# Substitutions in a minibinder against a PPOX class F420-dependent oxidoreductase

Target, a PPOX class F420-dependent oxidoreductase from Chloroflexota: MPNTVIPDTHKDLVEKPYYAVVTTVMPDGQPQSTVVWADYDGEHIRFNTARGRQKDKNLQDNPKVTLVIVDPNNGFHWLEVRGTAEVTEEGGREQIEALSQKYTGQKYYYGYNTRTKPEDETRVVVRINATKVNLH

Starting minibinder, 89 residues: MVEYTPEERERIRQIIREIGAEVGVDPKEVDEYIEVIINHIRTAGVTDEAKIERVVRKFLELVKRAEEKGMLEEAEEALALVLAQFIRQ

Here is the predicted structure of the unmutated complex.
Amino acid sequence: MPNTVIPDTHKDLVEKPYYAVVTTVMPDGQPQSTVVWADYDGEHIRFNTARGRQKDKNLQDNPKVTLVIVDPNNGFHWLEVRGTAEVTEEGGREQIEALSQKYTGQKYYYGYNTRTKPEDETRVVVRINATKVNLH
Amino acid sequence: MVEYTPEERERIRQIIREIGAEVGVDPKEVDEYIEVIINHIRTAGVTDEAKIERVVRKFLELVKRAEEKGMLEEAEEALALVLAQFIRQ
């Protein structure tokens, strides 16, 4: 699987709790953008969503994905990753719990950062297999 | 981090419901966010009632905007992050 190497100069963009904008492709070809929490595991830029969300449906039909993170304090400091999504259920709950702590400081996700109960959804890890990484 | 007494927890629930009504958030939605709000302020160690009121109002105003747009599900990550940011202010 293709690895994404993020240099030290840009690791802050994937390590700090910055808003990430992810774009997926609707069935009619329309790009759709939403805000997500993102992380980096040393090999892939990743985000998390739930089964049944529009971005999940879009990725099942068309795995093309773009993700952008802009430093909120420096608009000249940002990245874009383009690639294809690999979506897995395994680890989805663990990832959203870690993202919950990264972004909000809350130890848990359920009951802390969502009104949704854990039995009412399935969280998924989305790994981006990068075909292009633009660093600014 | 603090632990609220039952009396403090009930007072906070009342503050949340009163502000929700003032802002115009659907009461069912307000009730669903009570645990989320309490856990954020508890974890951050907030005990000042005026600060609780300010944070709750700012947060529920954003919940109201998302509710009006039918976007509560899509706004979940943004709402959680913003709640944490309001507490730091």
């Amino acid at each position: 699987m293709p690895n994404t190497v993020i240099p030290d100069t840009h690791k802050d963009l994937v390590e700090k709790p910055y808003y990430a904008v992810v774009t997926t492709v609707m069935p009619d070809g329309q790009p759709q953008s939403t805000v997500v929490w993102a992380d980096y595991d040393g090999e892939h830029i990743r985000f998390n969503t739930a089964r049944g969300r529009q971005k999940d449906k879009n990725l099942q039909d068309n795995p093309k994905v773009t993700l952008v993170i802009v430093d909120p304090n420096n608009g000249f400091h940002w990245l874009e990753v383009r690639g294809t999504a690999e979506v897995t259920e395994e680890g989805g709950r663990e990832q959203i719990e870690a993202l919950s702590q990264k972004y909000t400081g809350q130890k848990y996700y359920y009951g802390y950062n969502t009104r949704t109960k854990p039995e009412d959804e399935t969280r998924v890890v989305v790994r981006i297999n990068a075909t292009k990484v633009n660093l600014h | 981090m603090v632990e609220y007494t039952p009396e403090e927890r009930e007072r906070i629930r009342q503050i949340i419901r009163e502000i929700g009504a003032e802002v115009g958030v659907d009461p069912k939605e307000v009730d669903e966010y009570i645990e989320v709000i309490i856990n954020h302020i508890r974890t951050a160690g907030v005990t000042d009632e005026a600060k609780i009121e300010r944070v709750v109002r700012k947060f529920l105003e954003l919940v109201k905007r998302a509710e009006e747009k039918g976007m509560l599900e899509e706004a979940e990550e943004a709402l959680a992050l913003v709640l944490a940011q309001f507490i730091r202010q």

The site combines a target loop running through Q106, G111, Y112, N113, T114 and R115 with a neighboring surface formed by Y19, W37, Y103 and T104 and the basic residues R53 and R123. Binder helix 2 lies along the loop, while binder helix 4 meets the aromatic and basic residues and also reaches the loop.

All structures and outcomes here are computed rather than measured, with each substitution's effect inferred from how a structure prediction model rates the interface. Each design is made from, and compared with, the current lead, which at first is the starting sequence.

## 1. E32->W

With E32->W in helix 2, the design is predicted to bind worse. The original glutamate rests against target R115 and forms a salt bridge with it, whereas the tryptophan variant cannot be placed reliably. An indole can stack on arginine, but here it probably does not make up for the lost charge pairing.

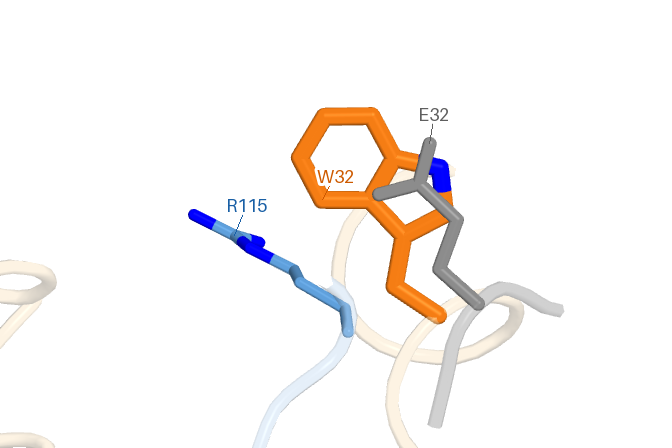
E32->W beside target R115, with the old side chain in gray, the new one in orange and target residues in blue. Each close-up shows one of several predicted models, with close polar atoms joined by dashes; the description keeps to bonds found in a majority of the models.

## 2. H40->M

Predicted affinity decreases with H40->M. This helix 2 histidine lies against target Q106 and hydrogen-bonds to N113 and the Y112 backbone. With methionine, the model settles on no dependable arrangement. The side chains are similar in bulk, which suggests that the polar ring nitrogens are what this stretch of loop needs.

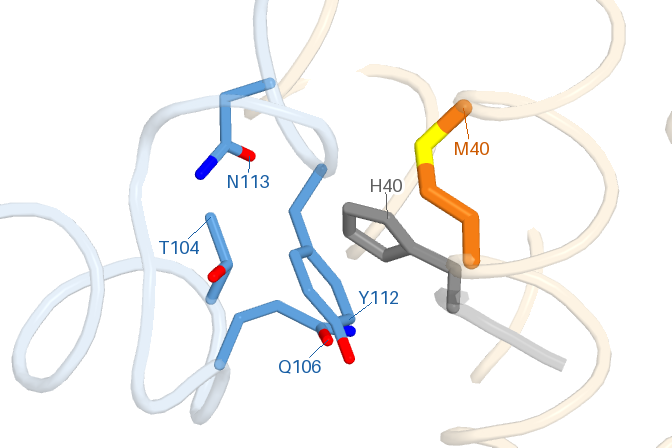
H40->M with target T104, Q106, Y112 and N113.

## 3. E77->G

The helix 4 substitution E77->G lowers predicted affinity. Binder E77 sits against target W37, shares a backbone hydrogen bond with it and pairs with the charge of target R123. The glycine variant's position is uncertain. Removing the side chain may cost both packing and helix stability.

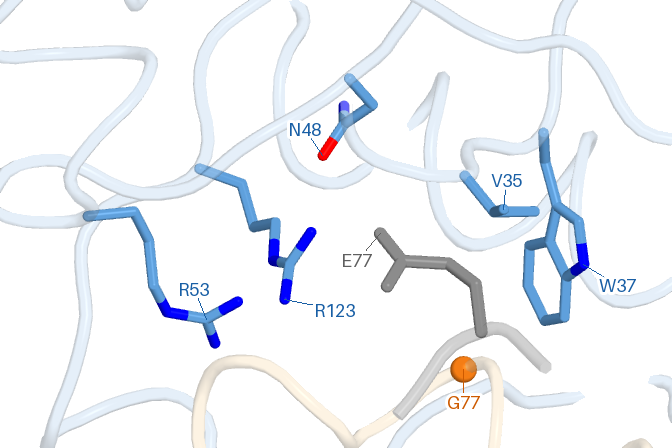
E77->G among target V35, W37, N48, R53 and R123.

## 4. E35->N + A84->G

Combining E35->N + A84->G gives a design predicted to bind much worse. In the current lead, E35 on helix 2 only grazes target G111, and A84 on helix 4 rests on target T104. No trustworthy complex emerges afterward. Both new residues favor helices less than those they replace, but their effects cannot be separated.

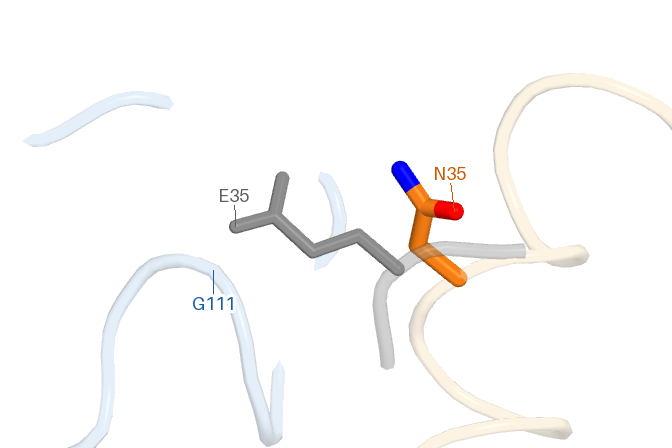
E35->N near target G111.

## 5. N39->E

The N39->E design is predicted to bind worse. On helix 2, N39 hydrogen-bonds to the backbone of target G111 and leans on Y112. Glutamate lacks the amide's hydrogen-bond donor and would be a poor partner for a backbone carbonyl. That is a plausible cause, although the variant's pose is too uncertain to confirm it.

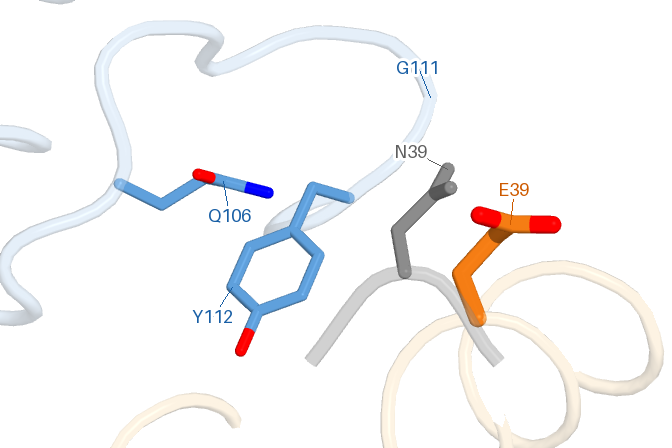
N39->E with target Q106, G111 and Y112.

## 6. E77->R + A80->L

Predicted affinity falls with E77->R + A80->L, both in helix 4. Binder E77 contacts target W37 and R123, and binder A80 fits against target W37 and N113. The variant has no reliable placement. Arginine may repel R123 and leucine may crowd W37, and either could account for the result. The starting sequence remains the current lead.

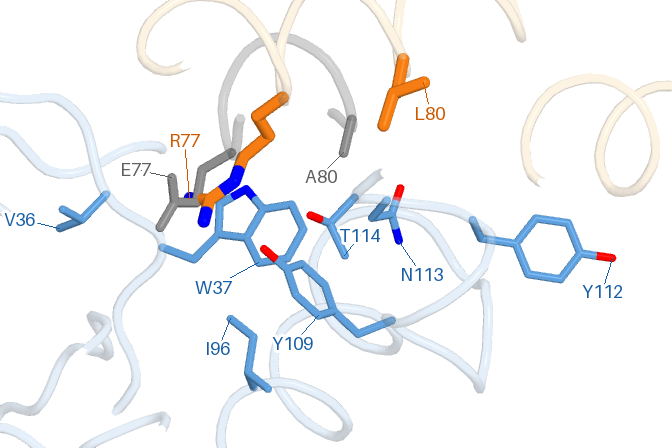
E77->R + A80->L with target residues including W37, Y109, Y112, N113 and T114.

## 7. L81->T

With L81->T, the design is predicted to bind much better and becomes the current lead. The helix 4 leucine lies against target Y19 and Y103. Threonine keeps the Y19 contact, gives up Y103 and adds a hydrogen bond to target W37.

A small hydroxyl-bearing side chain seems to suit this spot, where the indole NH offers a polar partner amid aromatic rings. Elsewhere, binder E76 is no longer close to the like charge of target E121, which may help. The gain comes despite lost salt bridges from binder E74 to target K55 and from binder E77 to target R123.

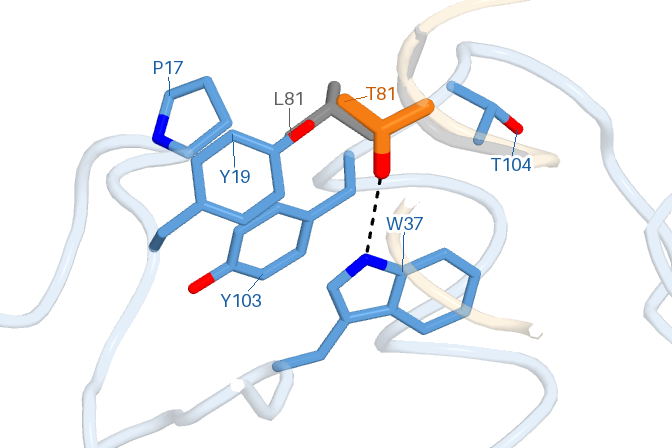
L81->T among target P17, Y19, W37, Y103 and T104.

## 8. R88->N

R88->N, near the binder's C terminus in helix 4, decreases predicted affinity. Arginine just brushes target T104, and asparagine makes no consistent contact. The salt bridge between binder E73 and target R53 also disappears, but the slight local contact does not readily explain the result.

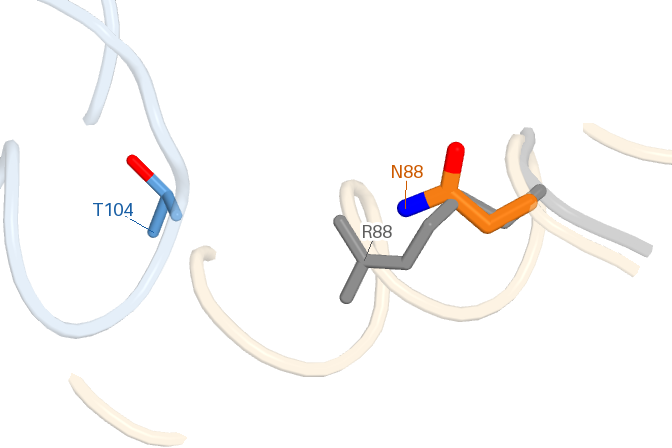
R88->N near target T104.

## 9. V36->F

Predicted affinity drops sharply with V36->F. The helix 2 valine sits against target Y112. Phenylalanine reaches N113 and T114 as well, while binder E35 loses its contact with target G111. The ring touches more of the loop, but its bulk probably disturbs how the helix seats there.

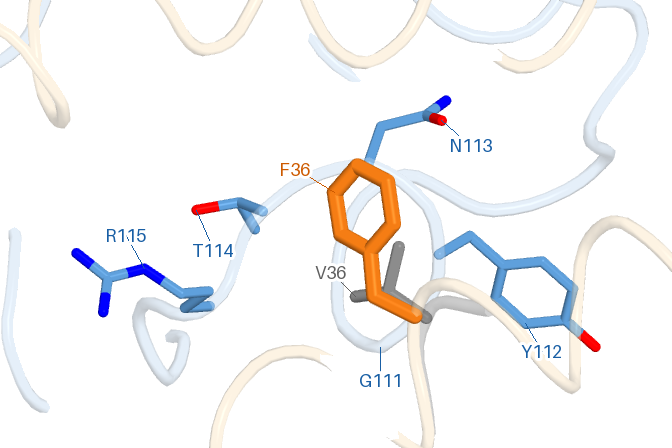
V36->F against the target loop from G111 to R115.

## 10. E35->Q

E35->Q leaves predicted affinity essentially unchanged, and the current lead keeps its glutamate. Binder E35 now rests against target G111, which glutamine only skims. Neither the negative charge nor the closer contact appears to matter much at this helix 2 position.

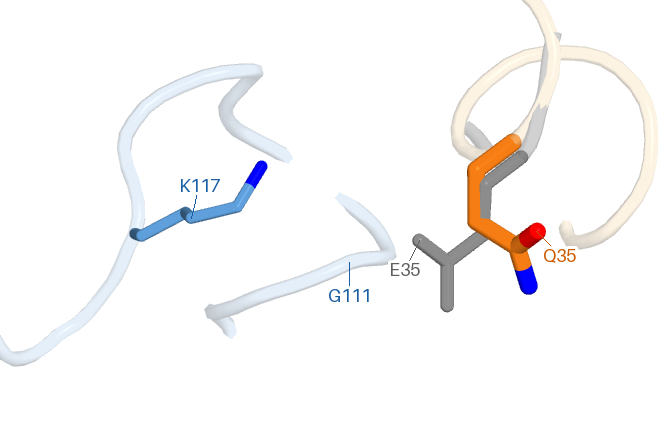
E35->Q with target G111 and K117.

## 11. L72->Q

The design carrying L72->Q is predicted to bind worse. From the binder loop before helix 4, leucine lies against target R115, while glutamine hardly reaches it. Arginine has a hydrocarbon stem as well as a charged tip, and a nonpolar neighbor likely covers that stem better.

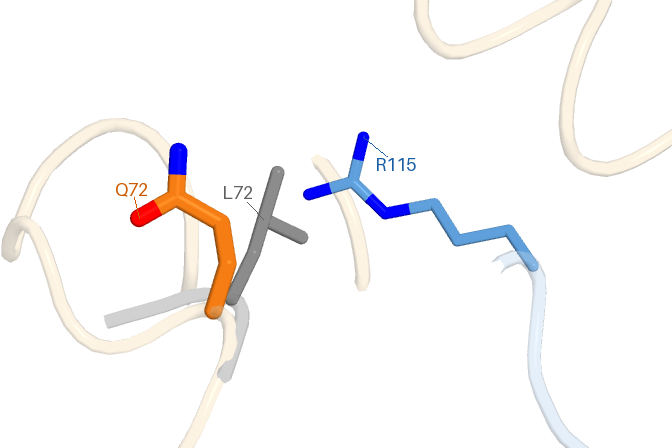
L72->Q beside target R115.

## 12. V36->I + T43->L

A large decrease in predicted affinity follows V36->I + T43->L in helix 2. Beforehand, binder V36 contacts target Y112 and binder T43 hydrogen-bonds to target Q106. Afterward, the binding mode is unresolved. Leucine cannot make that side-chain hydrogen bond, and isoleucine adds bulk where phenylalanine also fares poorly, so either or both may be responsible.

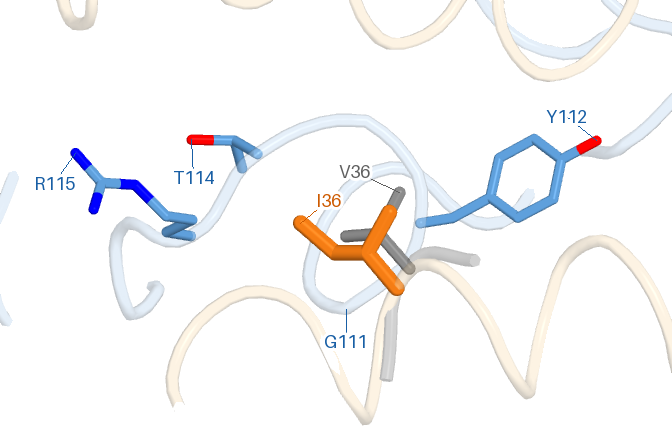
V36->I with target G111, Y112, T114 and R115.

## 13. A78->V

Predicted affinity increases with A78->V, which joins T81 in the current lead. On helix 4, alanine scarcely reaches target Y19, whereas valine fits against both Y19 and target V35. Its branched side chain appears to fill a small hydrophobic space that alanine leaves open.

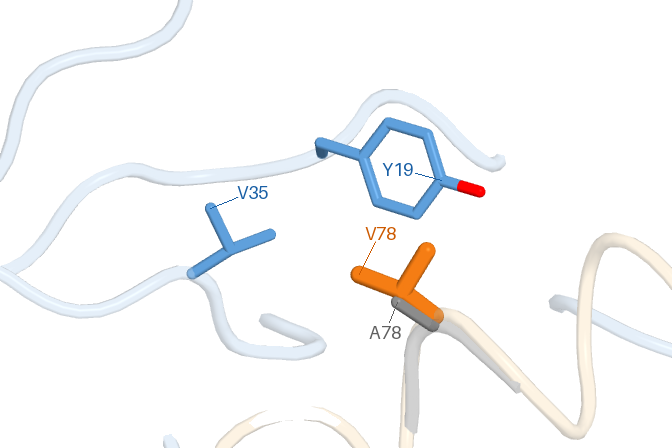
A78->V with target Y19 and V35.

## 14. V78->L

After V78->L, the design is predicted to bind worse. Leucine retains the contact with target Y19 but loses target V35. Binder E77 trades its backbone hydrogen bond with target W37 for salt bridges to R53 and R123. At target Q106, binder H40 loses a hydrogen bond while binder T43 gains packing. The longer side chain seems to shift the interface in a way the added charge pairs do not repay.

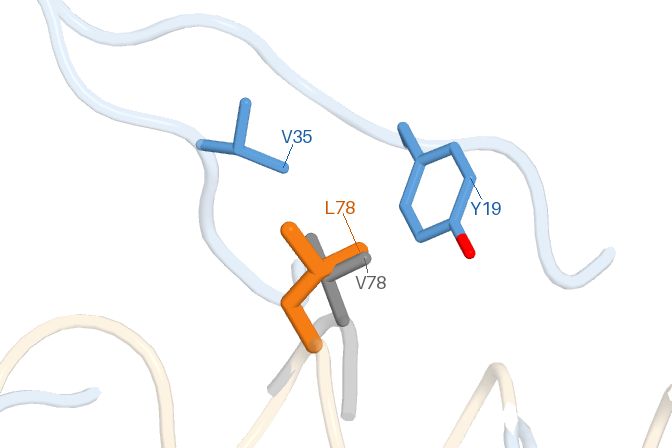
V78->L with target Y19 and V35.

## 15. A80->N

A80->N reduces predicted affinity. The helix 4 alanine nestles against target W37 and N113. Asparagine stays against N113 and hydrogen-bonds to its backbone, but loses W37. Binder E76 and E77 gain hydrogen bonds to the target backbone, yet binder L72 slips off target R115, and target R53 loses its packing with E73 and its salt bridge with E76. The close fit of a methyl group is probably worth more than the new polar contacts.

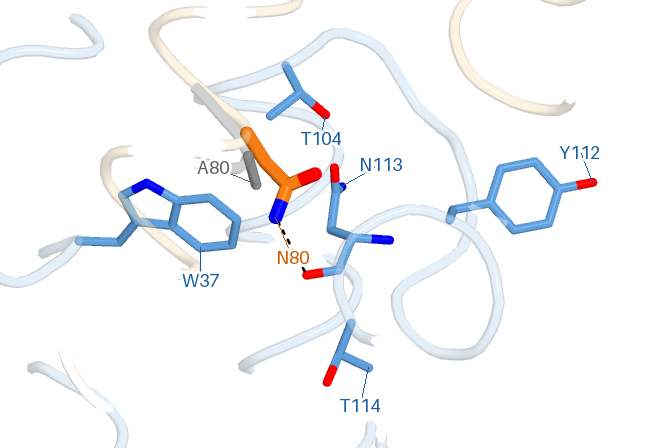
A80->N among target W37, T104, Y112, N113 and T114.

## 16. R42->Q

The R42->Q design is predicted to bind worse. From helix 2, arginine hydrogen-bonds to target Y112, while glutamine finds no lasting partner, presumably because it is shorter. Binder T43 gains packing against target Q106, apparently too little to compensate.

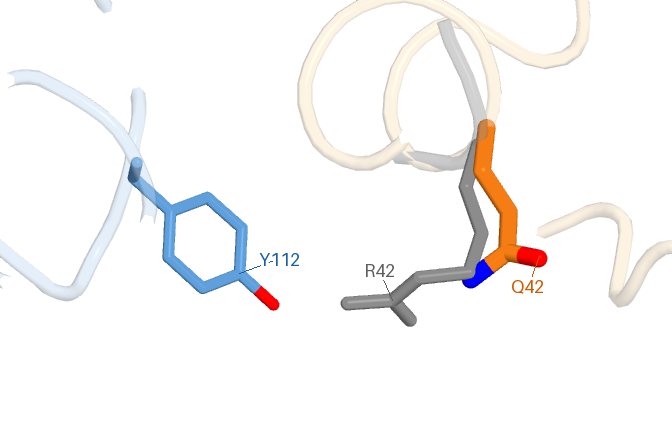
R42->Q near target Y112.

## 17. N39->W + H40->T

With N39->W + H40->T, predicted affinity decreases greatly. These helix 2 neighbors hold the target loop: N39 hydrogen-bonds to the G111 backbone, and H40 to Q106, N113 and the Y112 backbone. The variant yields no credible pose. Losing this network is a likely cause, in line with designs 2 and 5, though each substitution's share is unknown.

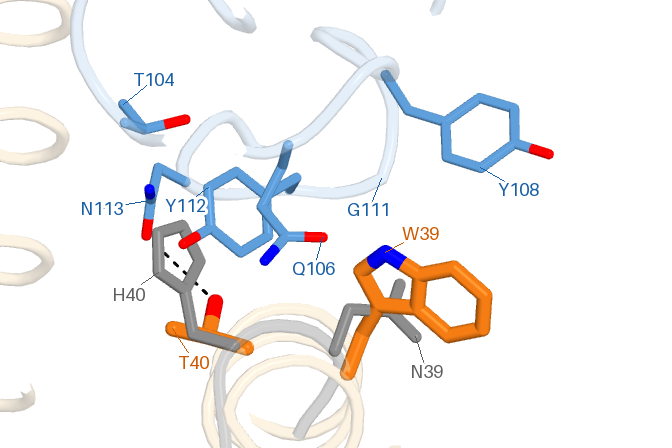
N39->W + H40->T with target T104, Q106, Y108, G111, Y112 and N113.

## 18. E29->V + V82->K

The design with E29->V + V82->K is predicted to bind better and becomes the current lead. On helix 2, the salt bridge from E29 to target R115 gives way to a glancing valine contact. On helix 4, position 82 only grazes target Y19, whether it is valine or lysine. Binder H40 also loses its hydrogen bond to target Q106. These contacts do not explain the gain, and neither substitution can be credited alone.

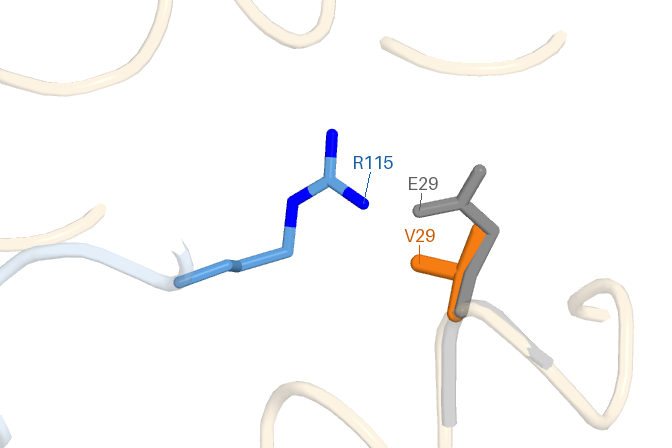
E29->V near target R115.

## The final design

Design 18 is the best overall. It carries E29->V + A78->V + L81->T + V82->K and is predicted to bind much better than the start, with a confidently modelled interface.

Final sequence: MVEYTPEERERIRQIIREIGAEVGVDPKVVDEYIEVIINHIRTAGVTDEAKIERVVRKFLELVKRAEEKGMLEEAEEVLATKLAQFIRQ

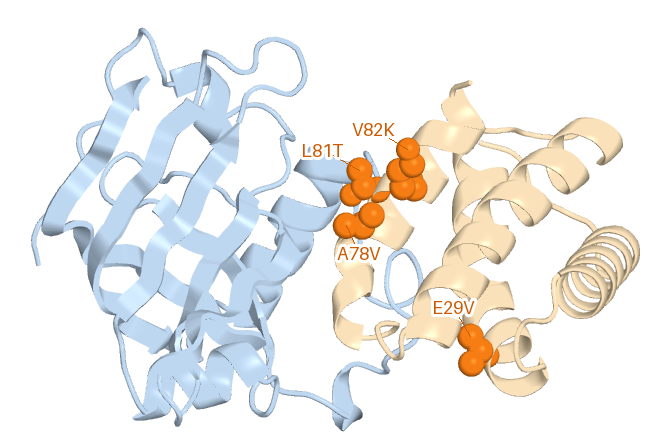
The final complex, with the target in pale blue, the binder in pale orange and side chains that differ from the start as orange spheres.

## What this target wants from a binder

On binder helix 4, the predictions favor compact side chains against the aromatic surface. Threonine at 81, the substitution with the largest predicted gain, touches target Y19 and hydrogen-bonds to W37. Valine at 78 fits target Y19 and V35 better than alanine or leucine, and alanine at 80 stays close to target W37. Glutamate is preferred to glycine at 77, although its salt bridge appears dispensable. Binder E73 and E76 pair with the target's R53 and R123 patch, and binder A84 meets target T104, but none of these is varied alone.

On helix 2, the predictions favor hydrogen-bonding side chains along the target loop: N39, H40, R42 and, less certainly, T43, with a modest valine at 36. Target R115 is best served by an acidic residue at binder position 32 and a nonpolar one at 72, with binder Y33 alongside. Position 35 tolerates glutamine, and the salt bridge at 29 can be given up, at least together with V82->K.

The predictions disfavor extra bulk at 36 and 80, glycine in the contact face of helix 4, and removal of the polar groups that hold the target loop. Extra contacts are no guarantee of higher predicted affinity when they displace existing close packing.